Minibinder variants against a DUF1284 domain-containing protein

Target, a DUF1284 domain-containing protein (possibly one domain of it): MKAKLRGHHLICLNFFRGEGYSEEFIKNIYSVILKEKVEIVKGADDVCARCPYLKDNKCSSNEYTDEKIMLQDKEALELLGFRQGMIVDWRIISDKLPRIMEEWKKQFCLDCGYQKVCFPFTLH

Starting binder: RVRELRMALRFHVRMTYMDYYAHRKNLRDYRRVRSGKMKHHWFPPDNLRAVVLMFRREWRYNLARSRILLPALIRAIRAQ

In silico complex, binder last:
């Protein structure tokens, strides 16, 4: 079975530890990350399908516009070296993370509301 | 070479802690659901068990990677 995932979810879900918008959103994410393989898609994906902010196949969150999230997806795929339509294992994704995480954090995580969840160590 | 090993070690050590705490949290919830001490859980027991096992596998993997990477980093630093 495959999960369909957009670019930034390929990176961020590796740090998911049970926090999210709602219990249904959290339950869905666990169902998604338990699948063996990932198909890389553009736009709303299997995580978005149970998100309370999904409207007309676009994100309606106050924190991000759909355009901004699509840019994050593009940059995630460029850093990972993946393309839309590829099918990959989670281990392949996780093995790439050490090399790209410094750049990803600089570009996208500094202003992210989940920063303390994903990176619990303070830089003190 | 040294830079890559340092980044990999830092990553795997961090993930070891994150995965270990997630494993322990879900294991506690699983045990409470199975014993009847938890009245309600939003996650089906089979999926909760799978999550427990997933985090157990991941924290053990990241720890093993860390144990390999630390000596490799030390050797690489000494070779500079």
């Amino acid at each position: 079975m495959k999960a369909k995932l957009r670019g930034h979810h390929l990176i961020c879900l590796n740090f998911f530890r049970g926090e999210g918008y709602s219990e249904e959103f959290i339950k869905n994410i666990y169902s998604v990350i338990l699948k063996e393989k990932v198909e890389i898609v553009k736009g709303a994906d299997d995580v978005c399908a149970r998100c309370p902010y999904l409207k007309d196949n676009k994100c309606s969150s106050n924190e991000y516009t759909d355009e901004k999230i699509m840019l994050q997806d593009k940059e995630a795929l460029e850093l990972l070296g993946f393309r839309q339509g590829m099918i990959v294992d989670w281990r392949i994704i996780s093995d790439k993370l050490p090399r790209i995480m410094e750049e990803w954090k600089k570009q996208f995580c500094l202003d992210c509301g989940y920063q303390k969840v994903c990176f619990p160590f303070t830089l003190h | 070479r040294v830079r890559e090993l340092r980044m990999a070690l830092r990553f795997h050590v961090r993930m070891t802690y994150m995965d270990y705490y997630a494993h322990r949290k879900n294991l506690r919830d699983y045990r409470r659901v199975r014993s009847g001490k938890m009245k309600h859980h939003w996650f089906p027991p089979d999926n909760l068990r799978a999550v427990v096992l997933m985090f157990r596998r991941e924290w053990r993997y990241n720890l093993a990677r860390s144990r390999i990477l630390l000596p490799a980093l030390i050797r690489a630093i000494r070779a500079q």

All structures and binding outcomes below were computed, and none was measured.

1. Trp42Pro was made in the starting binder, the initial reference, at a loop residue that lay against target Glu23, Ile26 and Lys27. The change was predicted to be deleterious and was dropped. The mutant could not be placed reliably on the target, possibly because proline could not cover the surface left by the large indole ring.

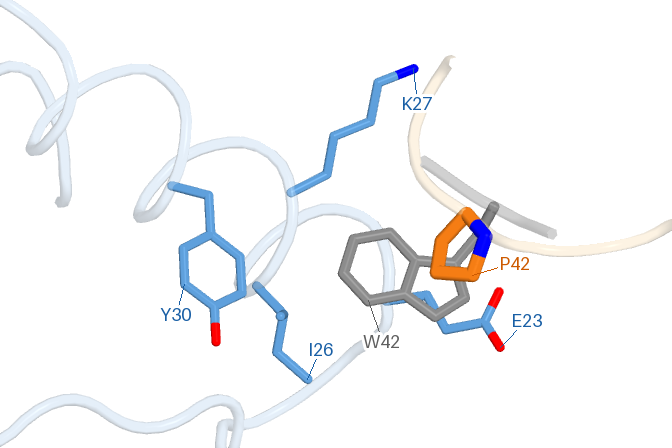
Trp42Pro overlaid on the reference pose, with the old side chain gray, the new one orange and target Glu23, Ile26, Lys27 and Tyr30 blue. Throughout, dashed lines are the polar contacts of just the one model drawn; some don't hold up in repeat predictions, and the text doesn't count them.

2. Met18Leu altered a helix 1 residue that touched target Phe15, Arg17 and Cys118. It was predicted to be neutral, so methionine stayed. Leu18 met target Pro120 and made a backbone hydrogen bond to Arg17, which may have offset the lost packing.

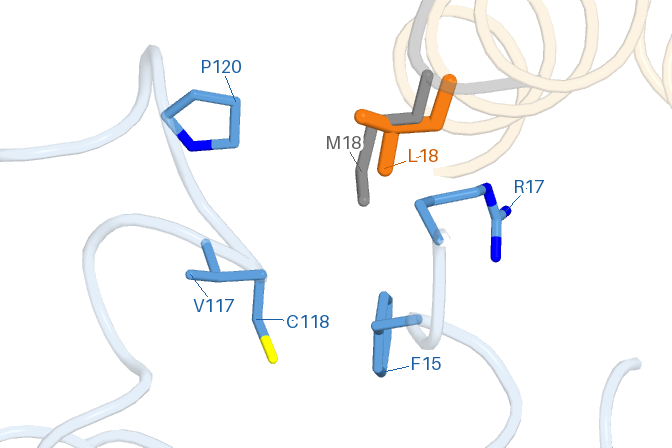
Met18Leu with target Phe15, Arg17, Val117, Cys118 and Pro120.

3. Phe43Glu replaced an aromatic loop residue that rested on target Lys27 and Tyr30. Predicted to be beneficial, this mutant became the reference. Glu43 only grazed target Lys27, while binder His41 gained contact with target Glu23. A repositioned loop or attraction to the lysine may have helped, although no salt bridge was modelled there.

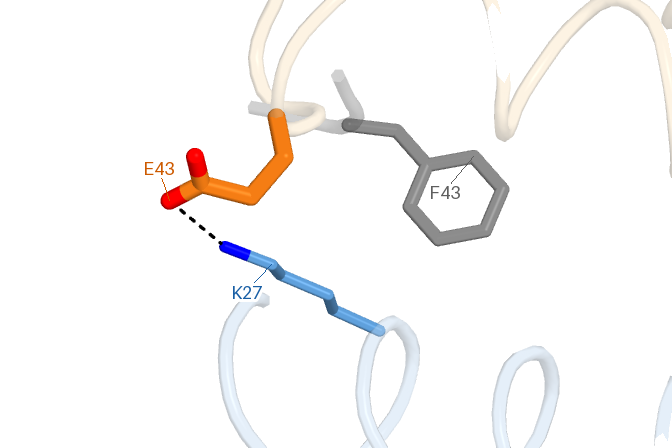
Phe43Glu beside target Lys27, with the old binder overlaid on the new pose.

4. Met15Gln/Asp19Glu/Tyr61Leu involved both helices. In helix 1, Met15 had touched target Phe15, and Asp19 had formed a salt bridge with target Arg17. In helix 2, Tyr61 had lain against target Arg91 and hydrogen-bonded to Asp95. The combination was predicted to be deleterious and was discarded. The binder adopted a different pose, with Gln15 and Glu19 brushing target Asn14, and Leu61 on target Pro120 and Phe121. Losing the earlier interactions probably mattered, but no single change could be blamed.

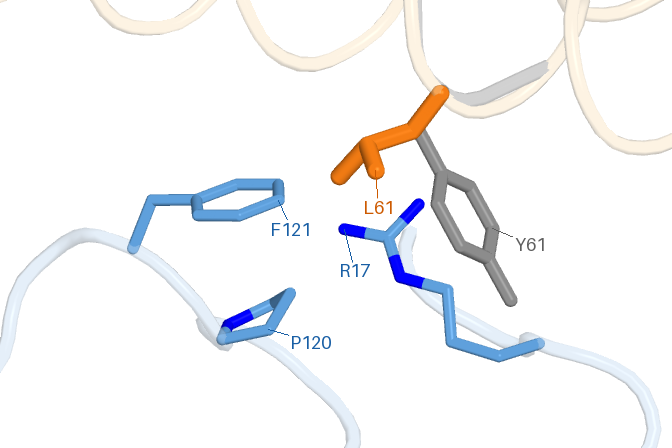
Tyr61Leu with target Arg17, Pro120 and Phe121, the old binder overlaid on the new pose.

5. Glu43Asp shortened the loop side chain that grazed target Lys27. The predicted effect was strongly deleterious, and glutamate was retained. No dependable binding mode emerged. Charge alone therefore seemed insufficient at this position, and the marginal contact of Glu43 did not explain so large an effect.

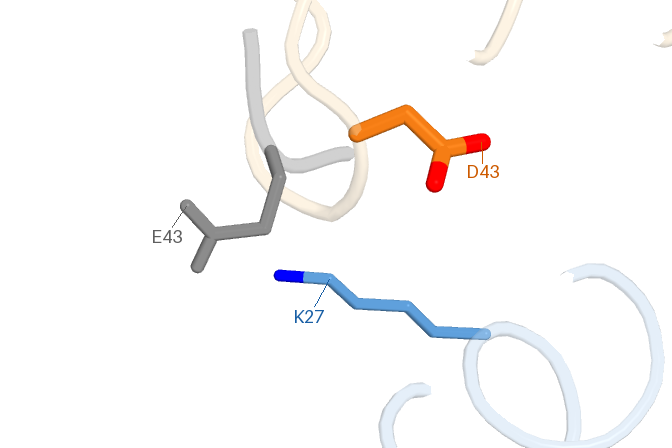
Glu43Asp with target Lys27.

6. Tyr61Gln replaced the helix 2 residue that engaged target Arg91 and Asp95. This change was predicted to be strongly deleterious and was not kept. The mutant's position on the target was uncertain. Glutamine can form hydrogen bonds, but it probably lacked the reach and flat surface with which tyrosine met both partners.

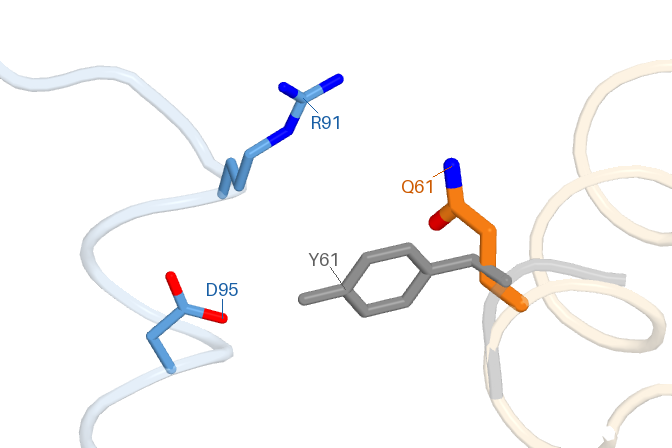
Tyr61Gln with target Arg91 and Asp95.

7. Val51Asn introduced an amide where helix 2 touched target Tyr30. The prediction was strongly deleterious, leaving the reference unchanged. No well-defined complex was obtained, plausibly because a polar group pressed against the aromatic ring would shed water without gaining hydrogen bonds in return.

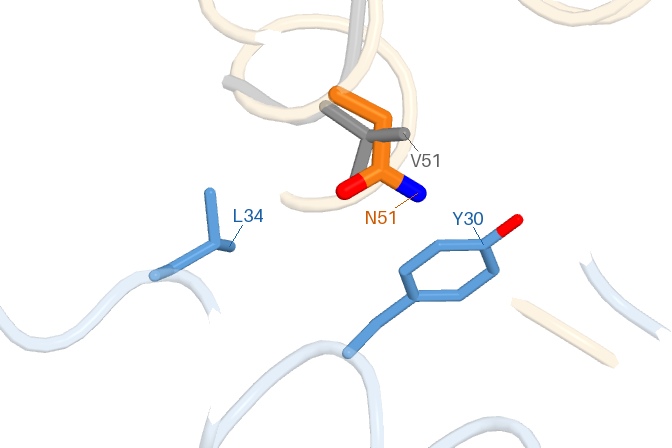
Val51Asn overlaid on the reference pose, with target Tyr30 and Leu34.

8. Tyr21Arg changed a helix 1 residue that had no persistent contact with the target. It was predicted to be beneficial and was carried forward. Arg21 made no lasting contact either, and the salt bridge from binder Arg3 to target Glu102 disappeared. The contacts did not account for the gain.

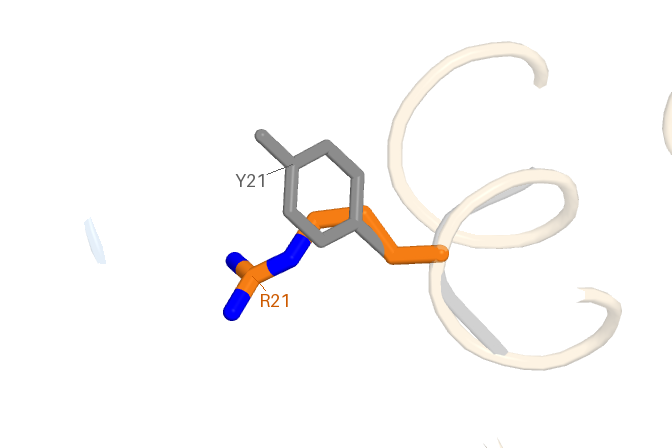
Tyr21Arg, with no target residue near enough to be drawn.

9. Asn47Leu replaced a helix 2 residue in marginal contact with target Leu34. The change, predicted to be beneficial, joined the reference. Leu47 settled against target Lys27 and Ser31, suggesting that a nonpolar side chain covered this face of the target helix better than the small amide had.

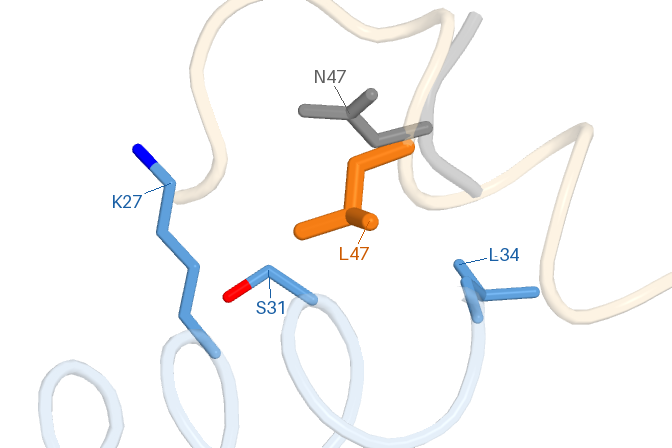
Asn47Leu with target Lys27, Ser31 and Leu34.

10. Arg14Glu/Trp42Pro/Glu43Leu combined a charge reversal in helix 1 with two loop changes. Arg14 had sat near the like-charged target Lys105, Trp42 had covered target Ile26, Lys27 and Tyr30, and Glu43 had grazed target Lys27. Together they were predicted to be beneficial, and all three were kept. Glu14 touched target Phe121, and Leu43 took over the tryptophan's patch. Binder Pro42 and His40 met target Glu23, the histidine with a hydrogen bond, and binder Pro44 reached target Lys27, while Leu47 left target Ser31. Coverage by Leu43 may explain why proline was accommodated here, unlike in mutant 1. Relief of charge repulsion may also have contributed, but the changes were not separated in this background.

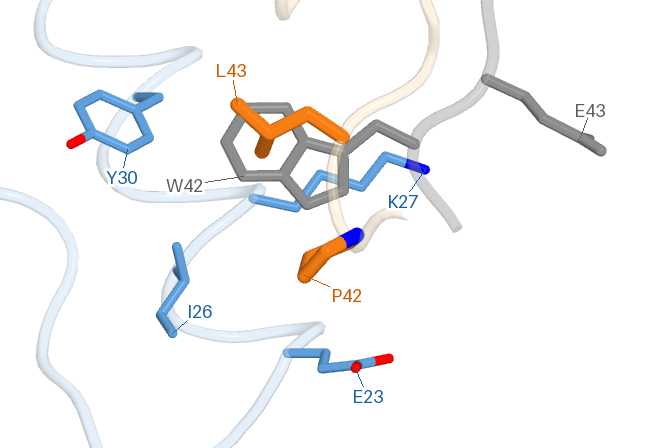
Trp42Pro/Glu43Leu with target Glu23, Ile26, Lys27 and Tyr30, the old binder overlaid on the new pose.

11. Phe11Ile/Met18Phe/Ala50Leu exchanged nonpolar residues. In helix 1, Phe11 had nestled among target Phe15, Leu97, Pro98 and Met101, and Met18 had touched target Arg17 and Pro120. Ala50 in helix 2 had met target Leu34. The set was predicted to be strongly deleterious and was rejected. Of those target partners, Ile11 kept only Pro98 and Met101, Phe18 only Arg17, and Leu50 still Leu34. A poorer fit in shape was a likely cause, though it could not be assigned to one position.

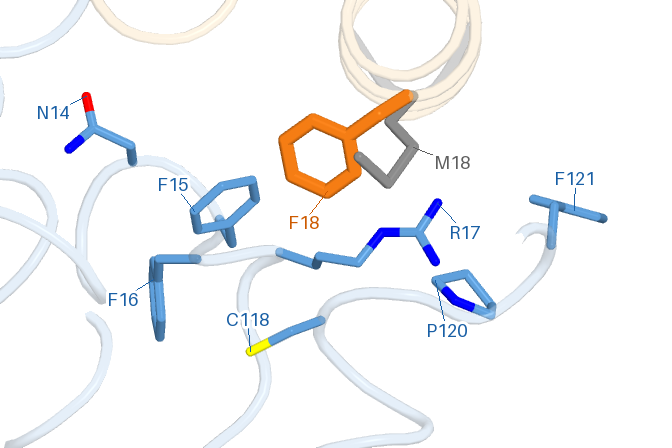
Met18Phe with target residues including Phe15, Arg17, Cys118 and Pro120.

12. Ala22Trp/His40Val/Leu43Asn altered helix 1 and the loop. Ala22 had brushed target Arg17, His40 had hydrogen-bonded to target Glu23, and Leu43 had covered target Ile26, Lys27 and Tyr30. A deleterious effect was predicted, and the reference stood. Val40 made no stable contact, and Asn43 only skimmed the leucine's patch. These loop losses apparently outweighed new packing of binder Trp22, Met18 and Leu47 against target Arg17, Phe121 and Tyr30, respectively.

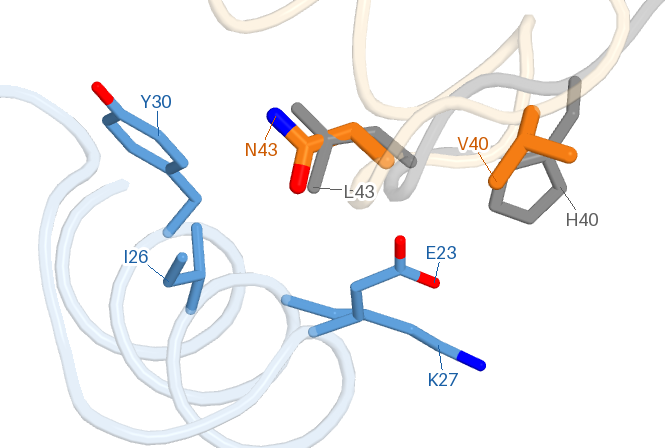
His40Val/Leu43Asn with target Glu23, Ile26, Lys27 and Tyr30.

13. Arg3Met removed a helix 1 charge that, in the current reference, again paired with target Glu102. The change was predicted to be neutral and was not adopted. Met3 had no consistent target partner, while binder Met18 gained contact with target Phe121. The salt bridge probably contributed little, as is common for ion pairs exposed to water.

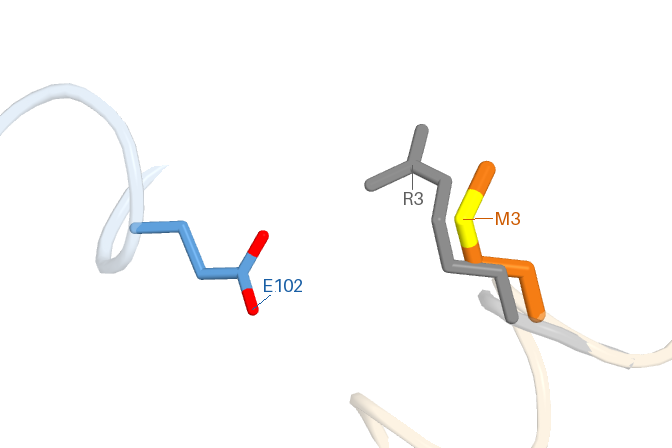
Arg3Met with target Glu102.

14. Met15Leu placed a branched side chain where helix 1 touched target Phe15. With the prediction neutral, methionine remained. Leu15 preserved the contact, suggesting that either medium-sized nonpolar residue could sit against this ring.

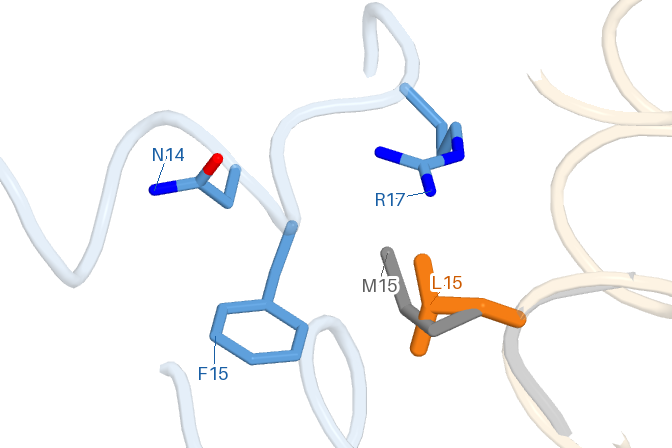
Met15Leu with target Asn14, Phe15 and Arg17.

15. Leu47Tyr/Met54Leu/Phe55Ser lay entirely in helix 2. In the reference, Leu47 now touched target Leu34, Met54 spanned target Tyr30, Ile33 and Leu34, and Phe55 rested on target Arg17 and Tyr30. The mutant was predicted to be strongly deleterious and was set aside. Tyr47 met target Lys27 and Ser31, and binder Met18 gained target Cys118, but Leu54 retained only target Leu34 and Ser55 had no steady partner. Reduced packing around target Tyr30 was a plausible cause, although the individual effects were unresolved.

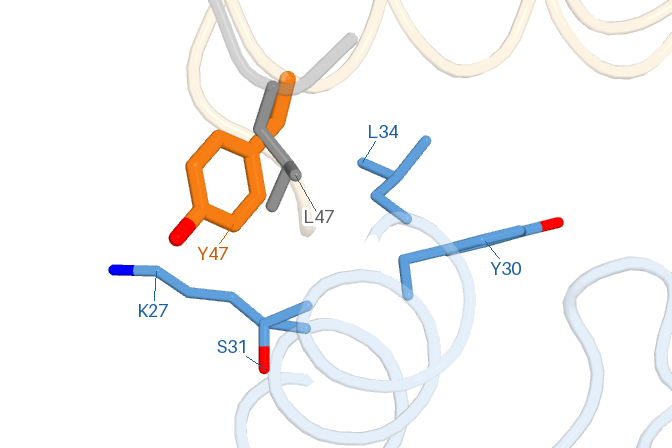
Leu47Tyr with target Lys27, Tyr30, Ser31 and Leu34.

16. Phe11His put a smaller, more polar ring at the helix 1 site that contacted target Phe15, Leu97, Pro98 and Met101. It was predicted to be neutral, and phenylalanine was kept. His11 touched only target Leu97 and Pro98. A flat ring may have sufficed here, and the result cautioned against blaming the outcome of mutant 11 simply on reduced contact at this position.

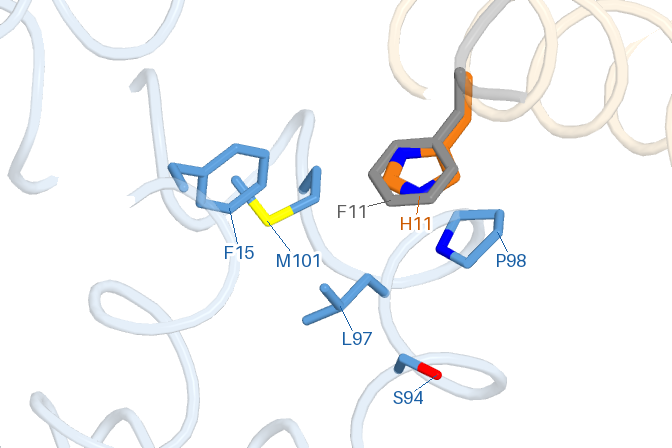
Phe11His with target Phe15, Ser94, Leu97, Pro98 and Met101.

17. Glu14Phe replaced the helix 1 glutamate that lay against target Phe121. The predicted effect was neutral, so the reference was unchanged. Phe14 reached target Phe15, Phe119, Pro120, Phe121 and Leu123, and binder Arg10 gained target His124. The broader contact brought no predicted advantage, perhaps because it was offset by losing a negative charge in the vicinity of target Lys105.

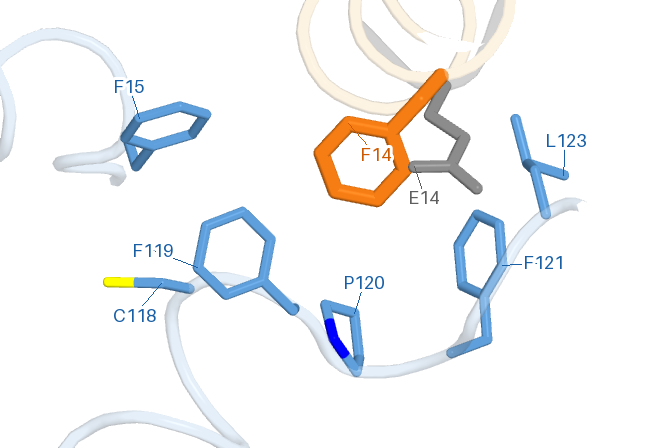
Glu14Phe with target Phe15, Cys118, Phe119, Pro120, Phe121 and Leu123.

The best design overall was mutant 10, which carried Arg14Glu/Tyr21Arg/Trp42Pro/Phe43Leu/Asn47Leu relative to the starting binder. It was predicted to bind far better than the start, and its interface was modelled with confidence.

Final binder: RVRELRMALRFHVEMTYMDYRAHRKNLRDYRRVRSGKMKHHPLPPDLLRAVVLMFRREWRYNLARSRILLPALIRAIRAQ

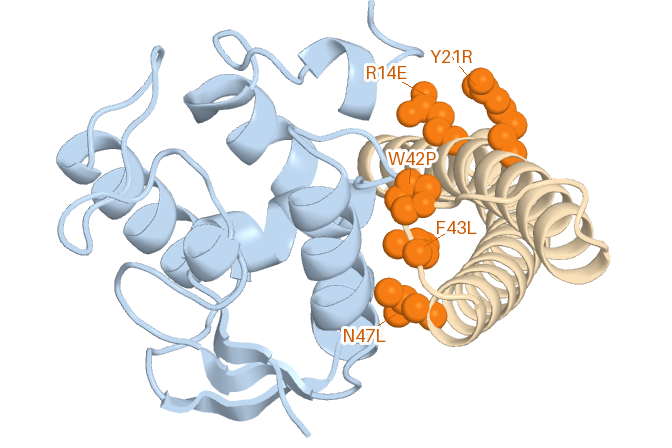
The final complex, with the target pale blue, the binder pale orange and the side chains that differ from the start as orange spheres.

The predictions favored a binder that laid nonpolar side chains along the target helix running from Ile26 to Leu34. Binder Leu43, Leu47, Ala50, Val51, Met54 and Phe55 supplied this surface, much of it around target Tyr30 and Leu34. In the loop, either Trp42 or Leu43 could cover target Ile26 and Lys27, and His40 added a hydrogen bond to target Glu23. Further along helix 2, the predictions favored tyrosine at position 61, whose ring and hydroxyl suited target Arg91 and Asp95. Binder Glu58 also paired with target Arg91, but was never varied.

On helix 1, the favored designs had a ring at position 11 against target Leu97 and Pro98, medium-sized nonpolar residues at positions 15 and 18, and Asp19 paired with target Arg17. Glutamate and phenylalanine served about equally at position 14, and arginine was preferred to tyrosine at position 21 for no evident structural reason.

The predictions disfavored binder Asn51, Gln61 and Asp43, as well as Pro42 without the accompanying changes. They also disfavored combinations that stripped packing from the loop or helix 2, reshaped positions 11, 18 and 50 together, or disturbed positions 15, 19 and 61 together. Additional contacts alone did not ensure better predicted binding.